Student: The target is bacterial riboflavin synthase: MFTGIVEEVGEVAKVERKGMAALLGVRTKFARELKDGDSVCVNGVCLTVIAVQSPLFWVEAVEETMARTNLGFLKVGDKVNLERALPATGRLGGHFVQGHVDGTGVIAGITPRLRSKIMRIRTPQELMPFIVPKGSIAVDGVSLTVVECGADWFTVSLIPFTLEHTTLGLRKVGDVVNLEVDILAKYVHHLLQGWTPPPSGDRLRQLL

The starting design is a 73-residue minibinder: SKERKRHIRRILRKLQNYYRITKKNYKEFYKEVKREWDSLSDYKREHDEYLLEMYRNRLEWAEEIIDLIKSLL

In silico complex, binder last:
């Protein structure tokens, strides 16, 4: 399990493509603390360590991962957000993050606000029901609070710590980011499937 | 139906347990931040305040969802 609190910005040191899959060698300061079988989020994608050769660890990104996440765009020298899995006795910080990317978004705007930035992300419409103001979302594995939503976009506020300690400070308009919507929203949406509310405009608005 | 209500109650218990654990973690983190506040850098203070606000928003959101689900029973 993960929290969306990035521990380190790592660097892709090697990419070995094997058909539609790839082996990724990632440089990190904590490589010596990893072992085969450990779980590490790379840009919000939960991957299993298959080898450690400090200062590198190796993961395999299977075809589906390469096709459905921004890991398919990685090249040598690229920066990635890293978070190690919580210990079995760990408490949740931030919000609950599985490391299972639900889709990708495209950065549509970055607006400076004093020392912060507002980032607007164009988002697949099928994800929008799970994204609400004040809700949580993981963007490239970074736990963020949603500010605004539109029909196919949402915004987040990036404070200076986030800009300095994650890849989000390096991102540009047009960049593809991994999105994981809040598991709490998934539970509510799943629960309400097939439910028909009573006909009452005011009560329906309050429930929705 | 009775089976649908049993399903809803099962999910409600999971959400309430998640809320309880999250609230406990929030209170412990709040105490740690308060204890160490004067020794933190400006960047660490700002990040900790952001995390505290995320906790508050998440707890508030979870309370609203739990209340909504209860109203369906």
């Amino acid at each position: 399990m993960f929290t969306g609190i990035v521990e380190e910005v790592g660097e892709v040191a090697k990419v070995e493509r094997k058909g539609m899959a790839a082996l990724l060698g990632v440089r990190t300061k904590f490589a010596r603390e990893l072992k085969d079988g450990d779980s590490v989020c790379v840009n919000g994608v939960c991957l299993t360590v298959i080898a450690v050769q400090s200062p590198l660890f190796w993961v395999e990104a299977v075809e589906e991962t390469m096709a459905r996440t921004n890991l398919g765009f990685l090249k040598v020298g690229d920066k990635v957000n890293l978070e190690r899995a919580l210990p079995a006795t760990g408490r949740l910080g931030g919000h609950f993050v599985q490391g299972h990317v639900d889709g990708t978004g495209v950065i549509a705007g970055i607006t400076p606000r004093l020392r912060s930035k507002i980032m607007r992300i164009r988002t697949p419409q099928e994800l929008m029901p799970f994204i609400v103001p004040k809700g949580s979302i993981a963007v490239d594995g970074v736990s963020l609070t949603v500010v605004e939503c539109g029909a196919d976009w949402f915004t987040v506020s990036l404070i200076p710590f986030t800009l300095e300690h994650t890849t989000l400070g390096l991102r540009k308009v047009g960049d593809v980011v991994n999105l994981e919507v809040d598991i709490l929203a998934k539970y509510v949406h799943h629960l309400l499937q097939g439910w028909t509310p009573p006909p009452s405009g005011d009560r329906l608005r309050q429930l929705l | 139906s009775k089976e649908r209500k049993r399903h809803i109650r099962r999910i409600l218990r999971k959400l309430q347990n998640y809320y309880r654990i999250t609230k406990k973690n929030y209170k412990e983190f709040y105490k740690e931040v308060k204890r160490e506040w004067d020794s933190l850098s400006d960047y660490k203070r700002e990040h900790d305040e952001y995390l505290l606000e995320m906790y508050r928003n998440r707890l508030e959101w979870a309370e609203e969802i739990i209340d909504l689900i209860k109203s369906l029973l």

How does it sit?

Tutor: Its first helix rests on target Phe96, Tyr187, Leu191 and Trp195. Its second runs from target Phe161, across the strand carrying Leu144 and Thr145, to Leu184 and Val188. All structures and binding effects here are model predictions, so experiments might disagree.

Student: In the second helix, Ile65 touches target Leu184 and Val188. Does Ile65Phe bind less or more avidly?

Tutor: About equally, by prediction, so Ile65 stays. The ring trades target Leu184 for Leu191 and Leu204, apparently an even exchange.

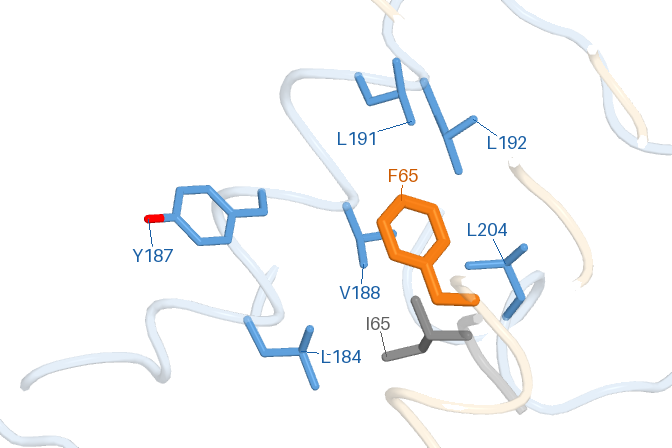
Ile65Phe, old side chain gray and new orange, with target Leu184, Val188 and Leu191 in blue. These views use one predicted model apiece and draw its polar contacts as dashes; some don't hold up in repeat predictions, and the text doesn't count them.

Student: Tyr43 lies against target Phe161, Glu164 and His165. Does Tyr43Met improve affinity?

Tutor: Yes, predicted affinity improves greatly, making this the best design so far. Methionine meets target Pro160, Phe161 and Glu164; its flexible chain may fit this helix better than a rigid ring.

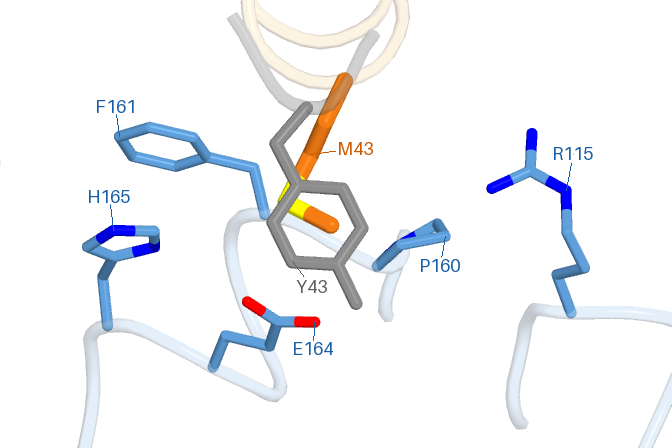
Tyr43Met beside target Pro160, Phe161 and Glu164.

Student: Lys44 sits near target Arg91, while Arg58 touches target His95 and hydrogen-bonds to Gly94's backbone. What's Lys44Ile + Arg58Phe likely to do?

Tutor: Likely nothing. Isoleucine grazes target Phe161 and phenylalanine meets Leu184. Relieving charge repulsion might offset the lost hydrogen bond.

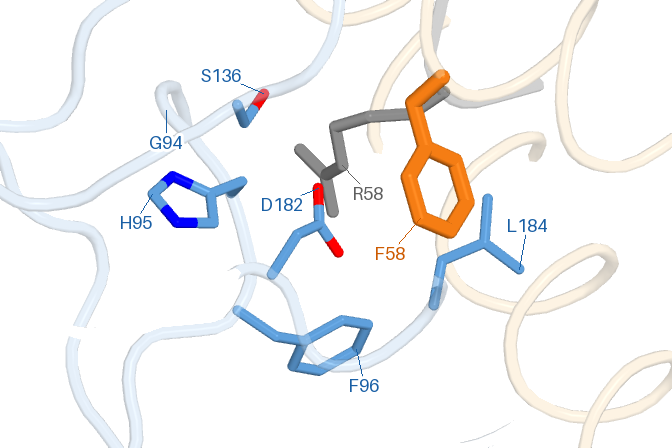
Arg58Phe with target Gly94, His95 and Leu184.

Student: Trp61 contacts target Val132, Leu184 and Leu207, a turn from binder Ile65. Does Trp61Phe + Ile65Met bind more avidly?

Tutor: About equally, as modelled. Phenylalanine keeps only target Leu184, and methionine only Val188, suggesting this patch accepts various hydrophobic shapes.

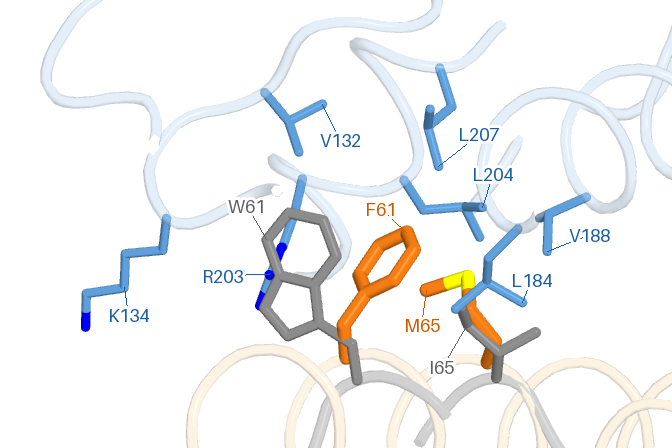
Trp61Phe + Ile65Met near target Val132, Leu184 and Val188.

Student: Glu46 forms a salt bridge with target Arg115, Arg58 meets Gly94 and His95, and Leu72 touches Trp195. Does Glu46Ile + Arg58Lys + Leu72Tyr improve affinity?

Tutor: No, predicted affinity drops sharply. The binder cannot be placed reliably, so blaming the salt bridge's removal is only a guess.

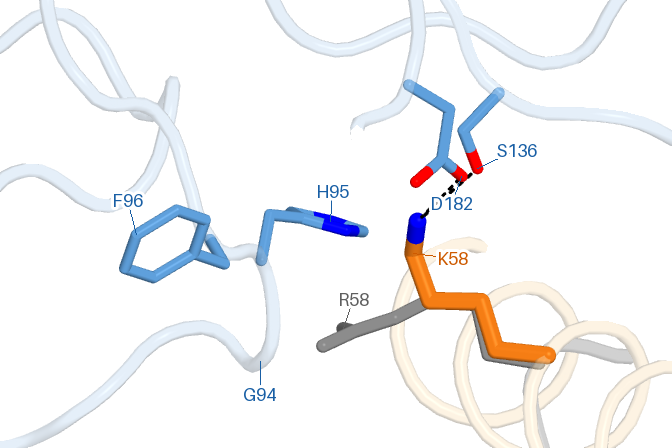
Arg58Lys with target Gly94, His95 and Asp182.

Student: Tyr50 rests on target Leu144 and Ile159 and hydrogen-bonds to Thr145's backbone. What's Tyr50Met likely to do to binding?

Tutor: Likely diminish it greatly. Methionine retains only target Ile159, and binder Met54 loses contacts too. Tyrosine's ring and hydroxyl probably anchor the helix to the strand.

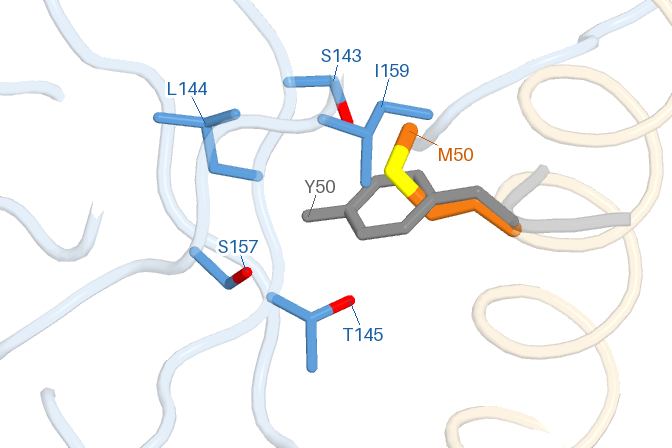
Tyr50Met beside target Leu144, Thr145 and Ile159.

Student: First-helix Phe29 grazes target Arg91 and Leu92, His47 touches Ile159 and Phe161, and Trp61 covers its hydrophobic patch. Does Phe29Ile + His47Trp + Trp61Arg bind more avidly?

Tutor: Less avidly, by prediction. Isoleucine has no lasting contact, tryptophan meets target Ile5 and Phe161, and arginine pairs with target Asp182 and nearby backbone. Those polar bonds may not repay the lost packing, though no change is isolated.

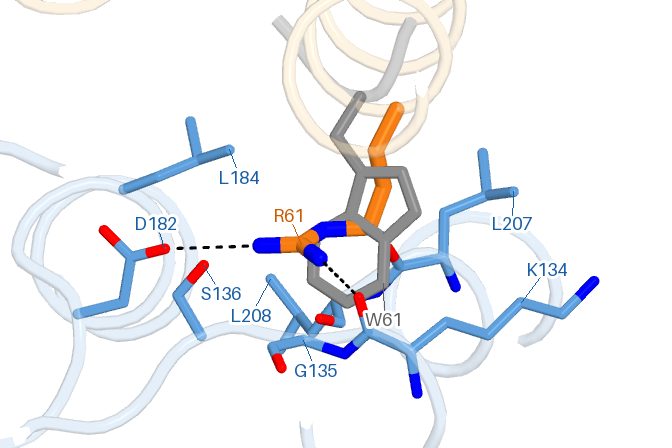
Trp61Arg with target Lys134, Asp182 and Leu207.

Student: Back at Ile65, on target Leu184 and Val188, does Ile65Val improve affinity?

Tutor: No, predicted affinity is steady. Valine still reaches target Val188, which may be enough.

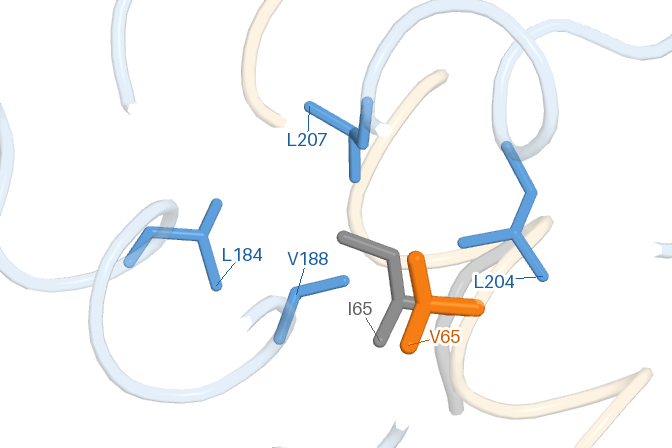
Ile65Val near target Leu184 and Val188.

Student: Lys14 touches target Tyr187, Asn25 touches Leu92, and Tyr55 lies on Leu92 and Gly93 with a backbone hydrogen bond. What should Lys14Ser + Asn25Thr + Tyr55Glu do?

Tutor: Likely nothing. Serine hydrogen-bonds to target Tyr187, threonine loses touch, and glutamate only brushes Gly94. The old loop contacts seem dispensable, or the new bond compensates.

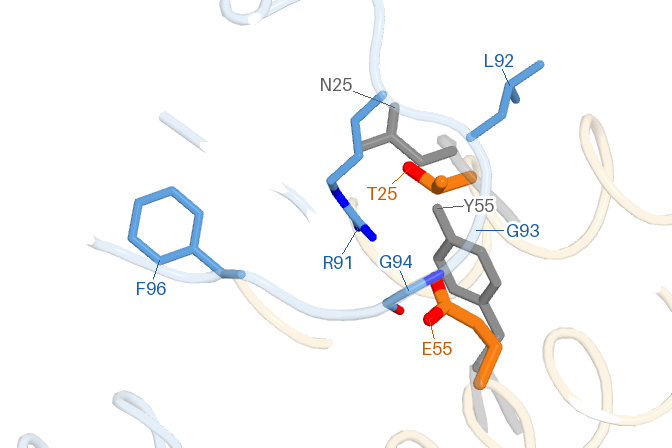
Tyr55Glu + Asn25Thr by target Leu92, Gly93 and Gly94.

Student: Ile21 grazes target Phe96, Lys44 neighbours Arg91, and Met54 fits against Gly94 and Ser143 through Thr145. Does Ile21Trp + Lys44Tyr + Met54Tyr bind more avidly?

Tutor: Less avidly, as computed. Trp21 reaches target Met1, Tyr44 meets Phe161, and Tyr54 hydrogen-bonds to His95, Ser136 and Ser143. Yet binder Met43, His47 and Tyr50 lose contacts, so the added bulk may displace the helix.

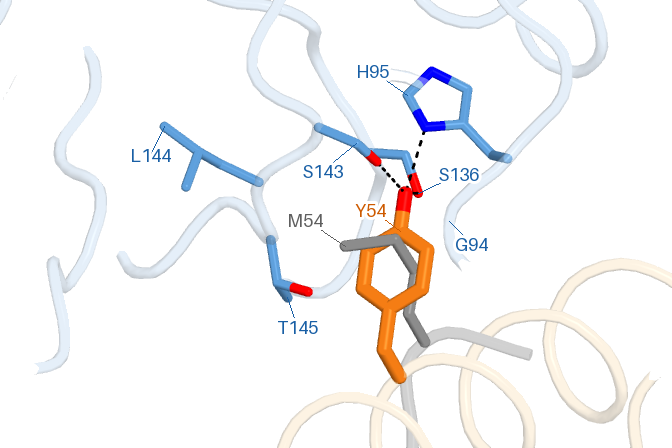
Met54Tyr among target His95, Ser136 and Ser143.

Student: Glu46 pairs with target Arg115, Leu51 touches target Ile5, and Asn57 skims Lys134 and Thr145. Does Glu46Asp + Leu51Asn + Asn57Tyr improve affinity?

Tutor: No, predicted affinity falls steeply. Tyrosine settles on target Lys134 and Thr145, but the shorter aspartate hardly reaches Arg115, and asparagine leaves Ile5 for Gly93 and Gly94. Either loss could matter.

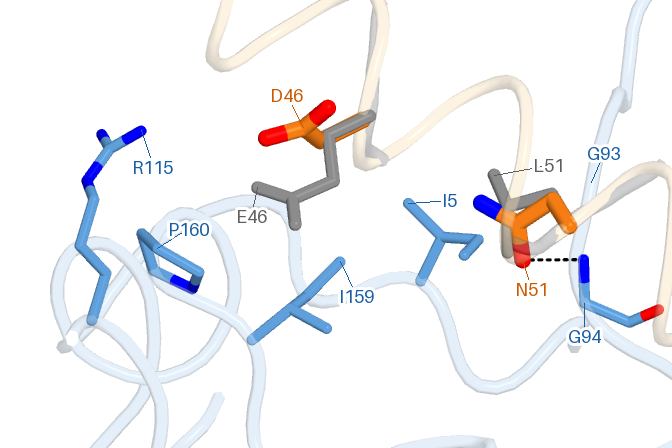
Leu51Asn + Glu46Asp with target Ile5, Gly94 and Arg115.

Student: Glu64 just brushes target Arg203. What's Glu64Lys likely to do?

Tutor: Likely nothing. Lysine merely skims target Leu208, so charge seems unimportant at this edge.

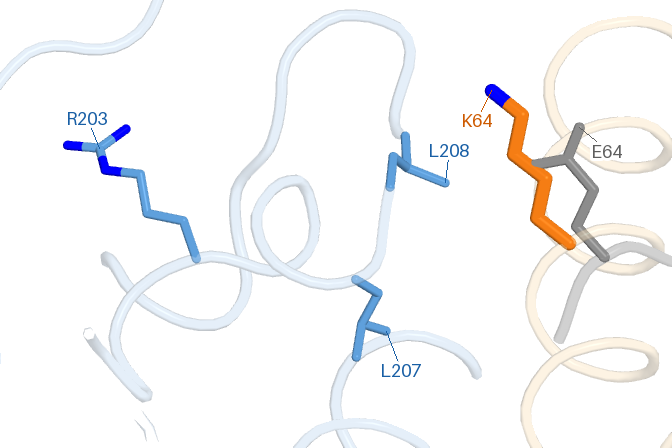
Glu64Lys near target Arg203 and Leu208.

Student: First-helix Leu15 rests on target Tyr187, and Arg58 on Gly94 and His95. Does Leu15Val + Arg58Ser bind more avidly?

Tutor: More avidly, by prediction, so both join Met43 in the best design so far. Valine keeps target Tyr187, serine grazes Ser136 and Leu184, and binder Ile11 gains target Tyr187 and His190. Smaller side chains may let the first helix settle closer, but neither change earns sole credit.

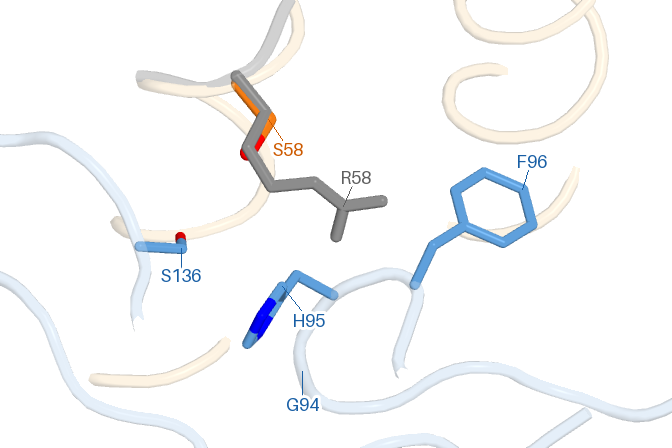
Arg58Ser with target Gly94, His95 and Ser136.

Student: Glu32 forms a salt bridge with target Arg91, and Met54 now touches Ser143 and Leu144. Does Glu32Asp + Met54Phe improve affinity?

Tutor: No, predicted affinity drops sharply. Aspartate loses the bridge. Phenylalanine reaches target His95 and Ser136, but binder His47 and Tyr50 lose contacts, as they do alongside Tyr54. Crowding and the shortened acid are both plausible causes.

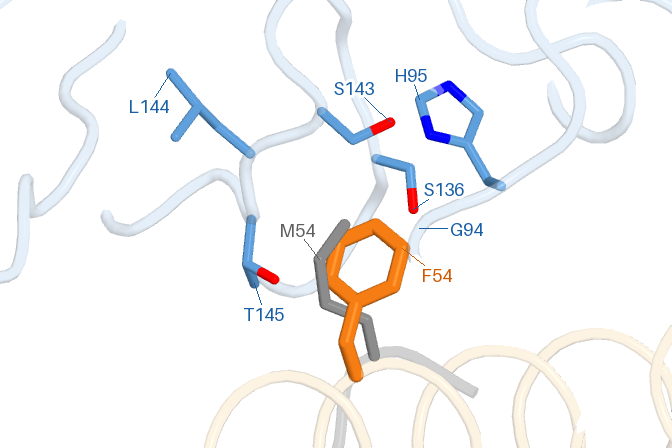
Met54Phe among target His95, Ser136 and Leu144.

Student: Phe29 skims target Leu92 and Gly93, while Ala62 and Ile65 share Leu184. What should Phe29Asn + Ala62His + Ile65Trp do?

Tutor: Likely nothing. Asparagine meets target Leu92, histidine keeps Leu184, and tryptophan covers Leu184, Ala185 and Val188. There seems to be spare room here, with little reward for filling it.

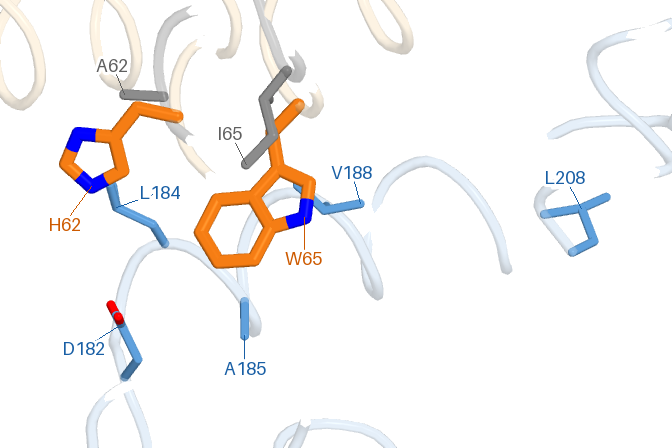
Ile65Trp + Ala62His beside target Leu184, Ala185 and Val188.

Student: Leu51 sits against target Ile5 and Gly93. Does Leu51Glu bind more avidly?

Tutor: Far less avidly, as modelled. Glutamate keeps target Ile5 and hydrogen-bonds to Gly94's backbone, but burying a charge there probably costs more than that bond returns.

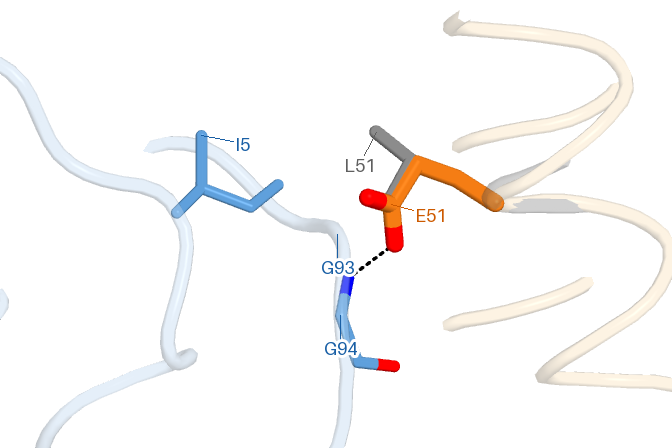
Leu51Glu with target Ile5, Gly93 and Gly94.

Student: Arg4 touches target Trp195, Lys44 now touches Phe161, and Leu51 sits as before. Does Arg4His + Lys44Leu + Leu51Ile improve affinity?

Tutor: No, predicted affinity is steady. All keep their partners, and histidine adds a hydrogen bond to target Gly194's backbone. Isoleucine presumably preserves the hydrophobic fit against target Ile5.

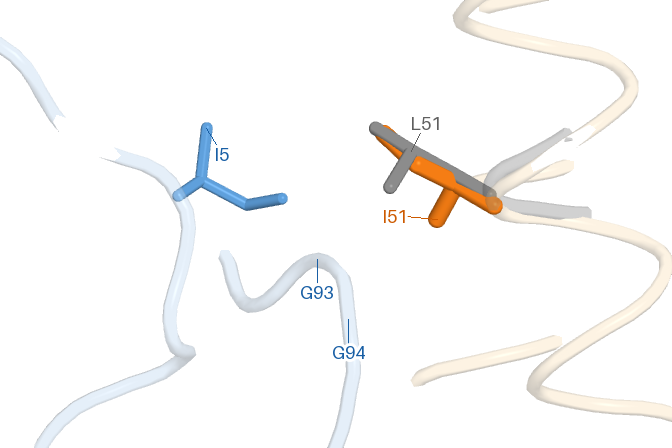
Leu51Ile with target Ile5, Gly93 and Gly94.

Student: Ile8 touches target Leu191, Asp42 has no stable partner, and Leu68 meets target Leu204. What's Ile8Tyr + Asp42Glu + Leu68Phe likely to do to binding?

Tutor: Likely enhance it, so this round's changes are kept. Tyrosine stays on target Leu191, glutamate remains free, and phenylalanine reaches Arg203 and Leu207. Binder Trp61 also gains packing and a backbone hydrogen bond with target Leu207. A snugger fit there may explain the gain, though the changes are not separated.

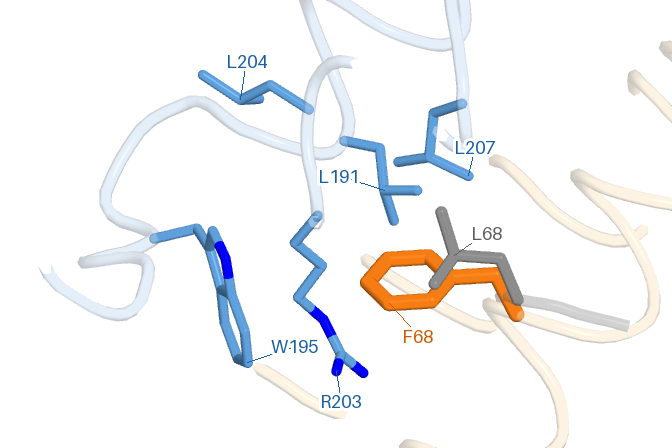
Leu68Phe near target Arg203, Leu204 and Leu207.

Student: Which design is best overall?

Tutor: The one carrying Ile8Tyr + Leu15Val + Asp42Glu + Tyr43Met + Arg58Ser + Leu68Phe. It has a confidently modelled interface and is predicted to bind far better than the start: SKERKRHYRRILRKVQNYYRITKKNYKEFYKEVKREWDSLSEMKREHDEYLLEMYRNSLEWAEEIIDFIKSLL

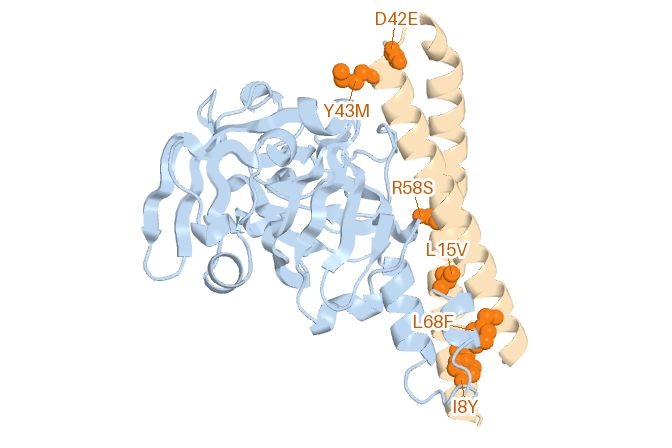
The final complex, target pale blue and binder pale orange, with side chains differing from the start as orange spheres.

Student: What does this target want from a binder?

Tutor: The predictions favor a second helix with methionine at 43 against target Pro160 and Phe161, tyrosine at 50 bonded to the Thr145 backbone, and leucine or isoleucine at 51 on target Ile5. Less certainly, since the evidence comes from combined changes, they favor slim methionine at 54, glutamates at 32 and 46 long enough to reach target Arg91 and Arg115, smaller residues at 15 and 58, and aromatics at 8, 61 and 68. Position 65 accepts hydrophobic side chains of many sizes.

They disfavor methionine at 50 and glutamate at 51, and possibly rings at 54, shortened acids and arginine at 61. Extra hydrogen bonds appear not to help when they bury a charge or disturb neighbouring packing.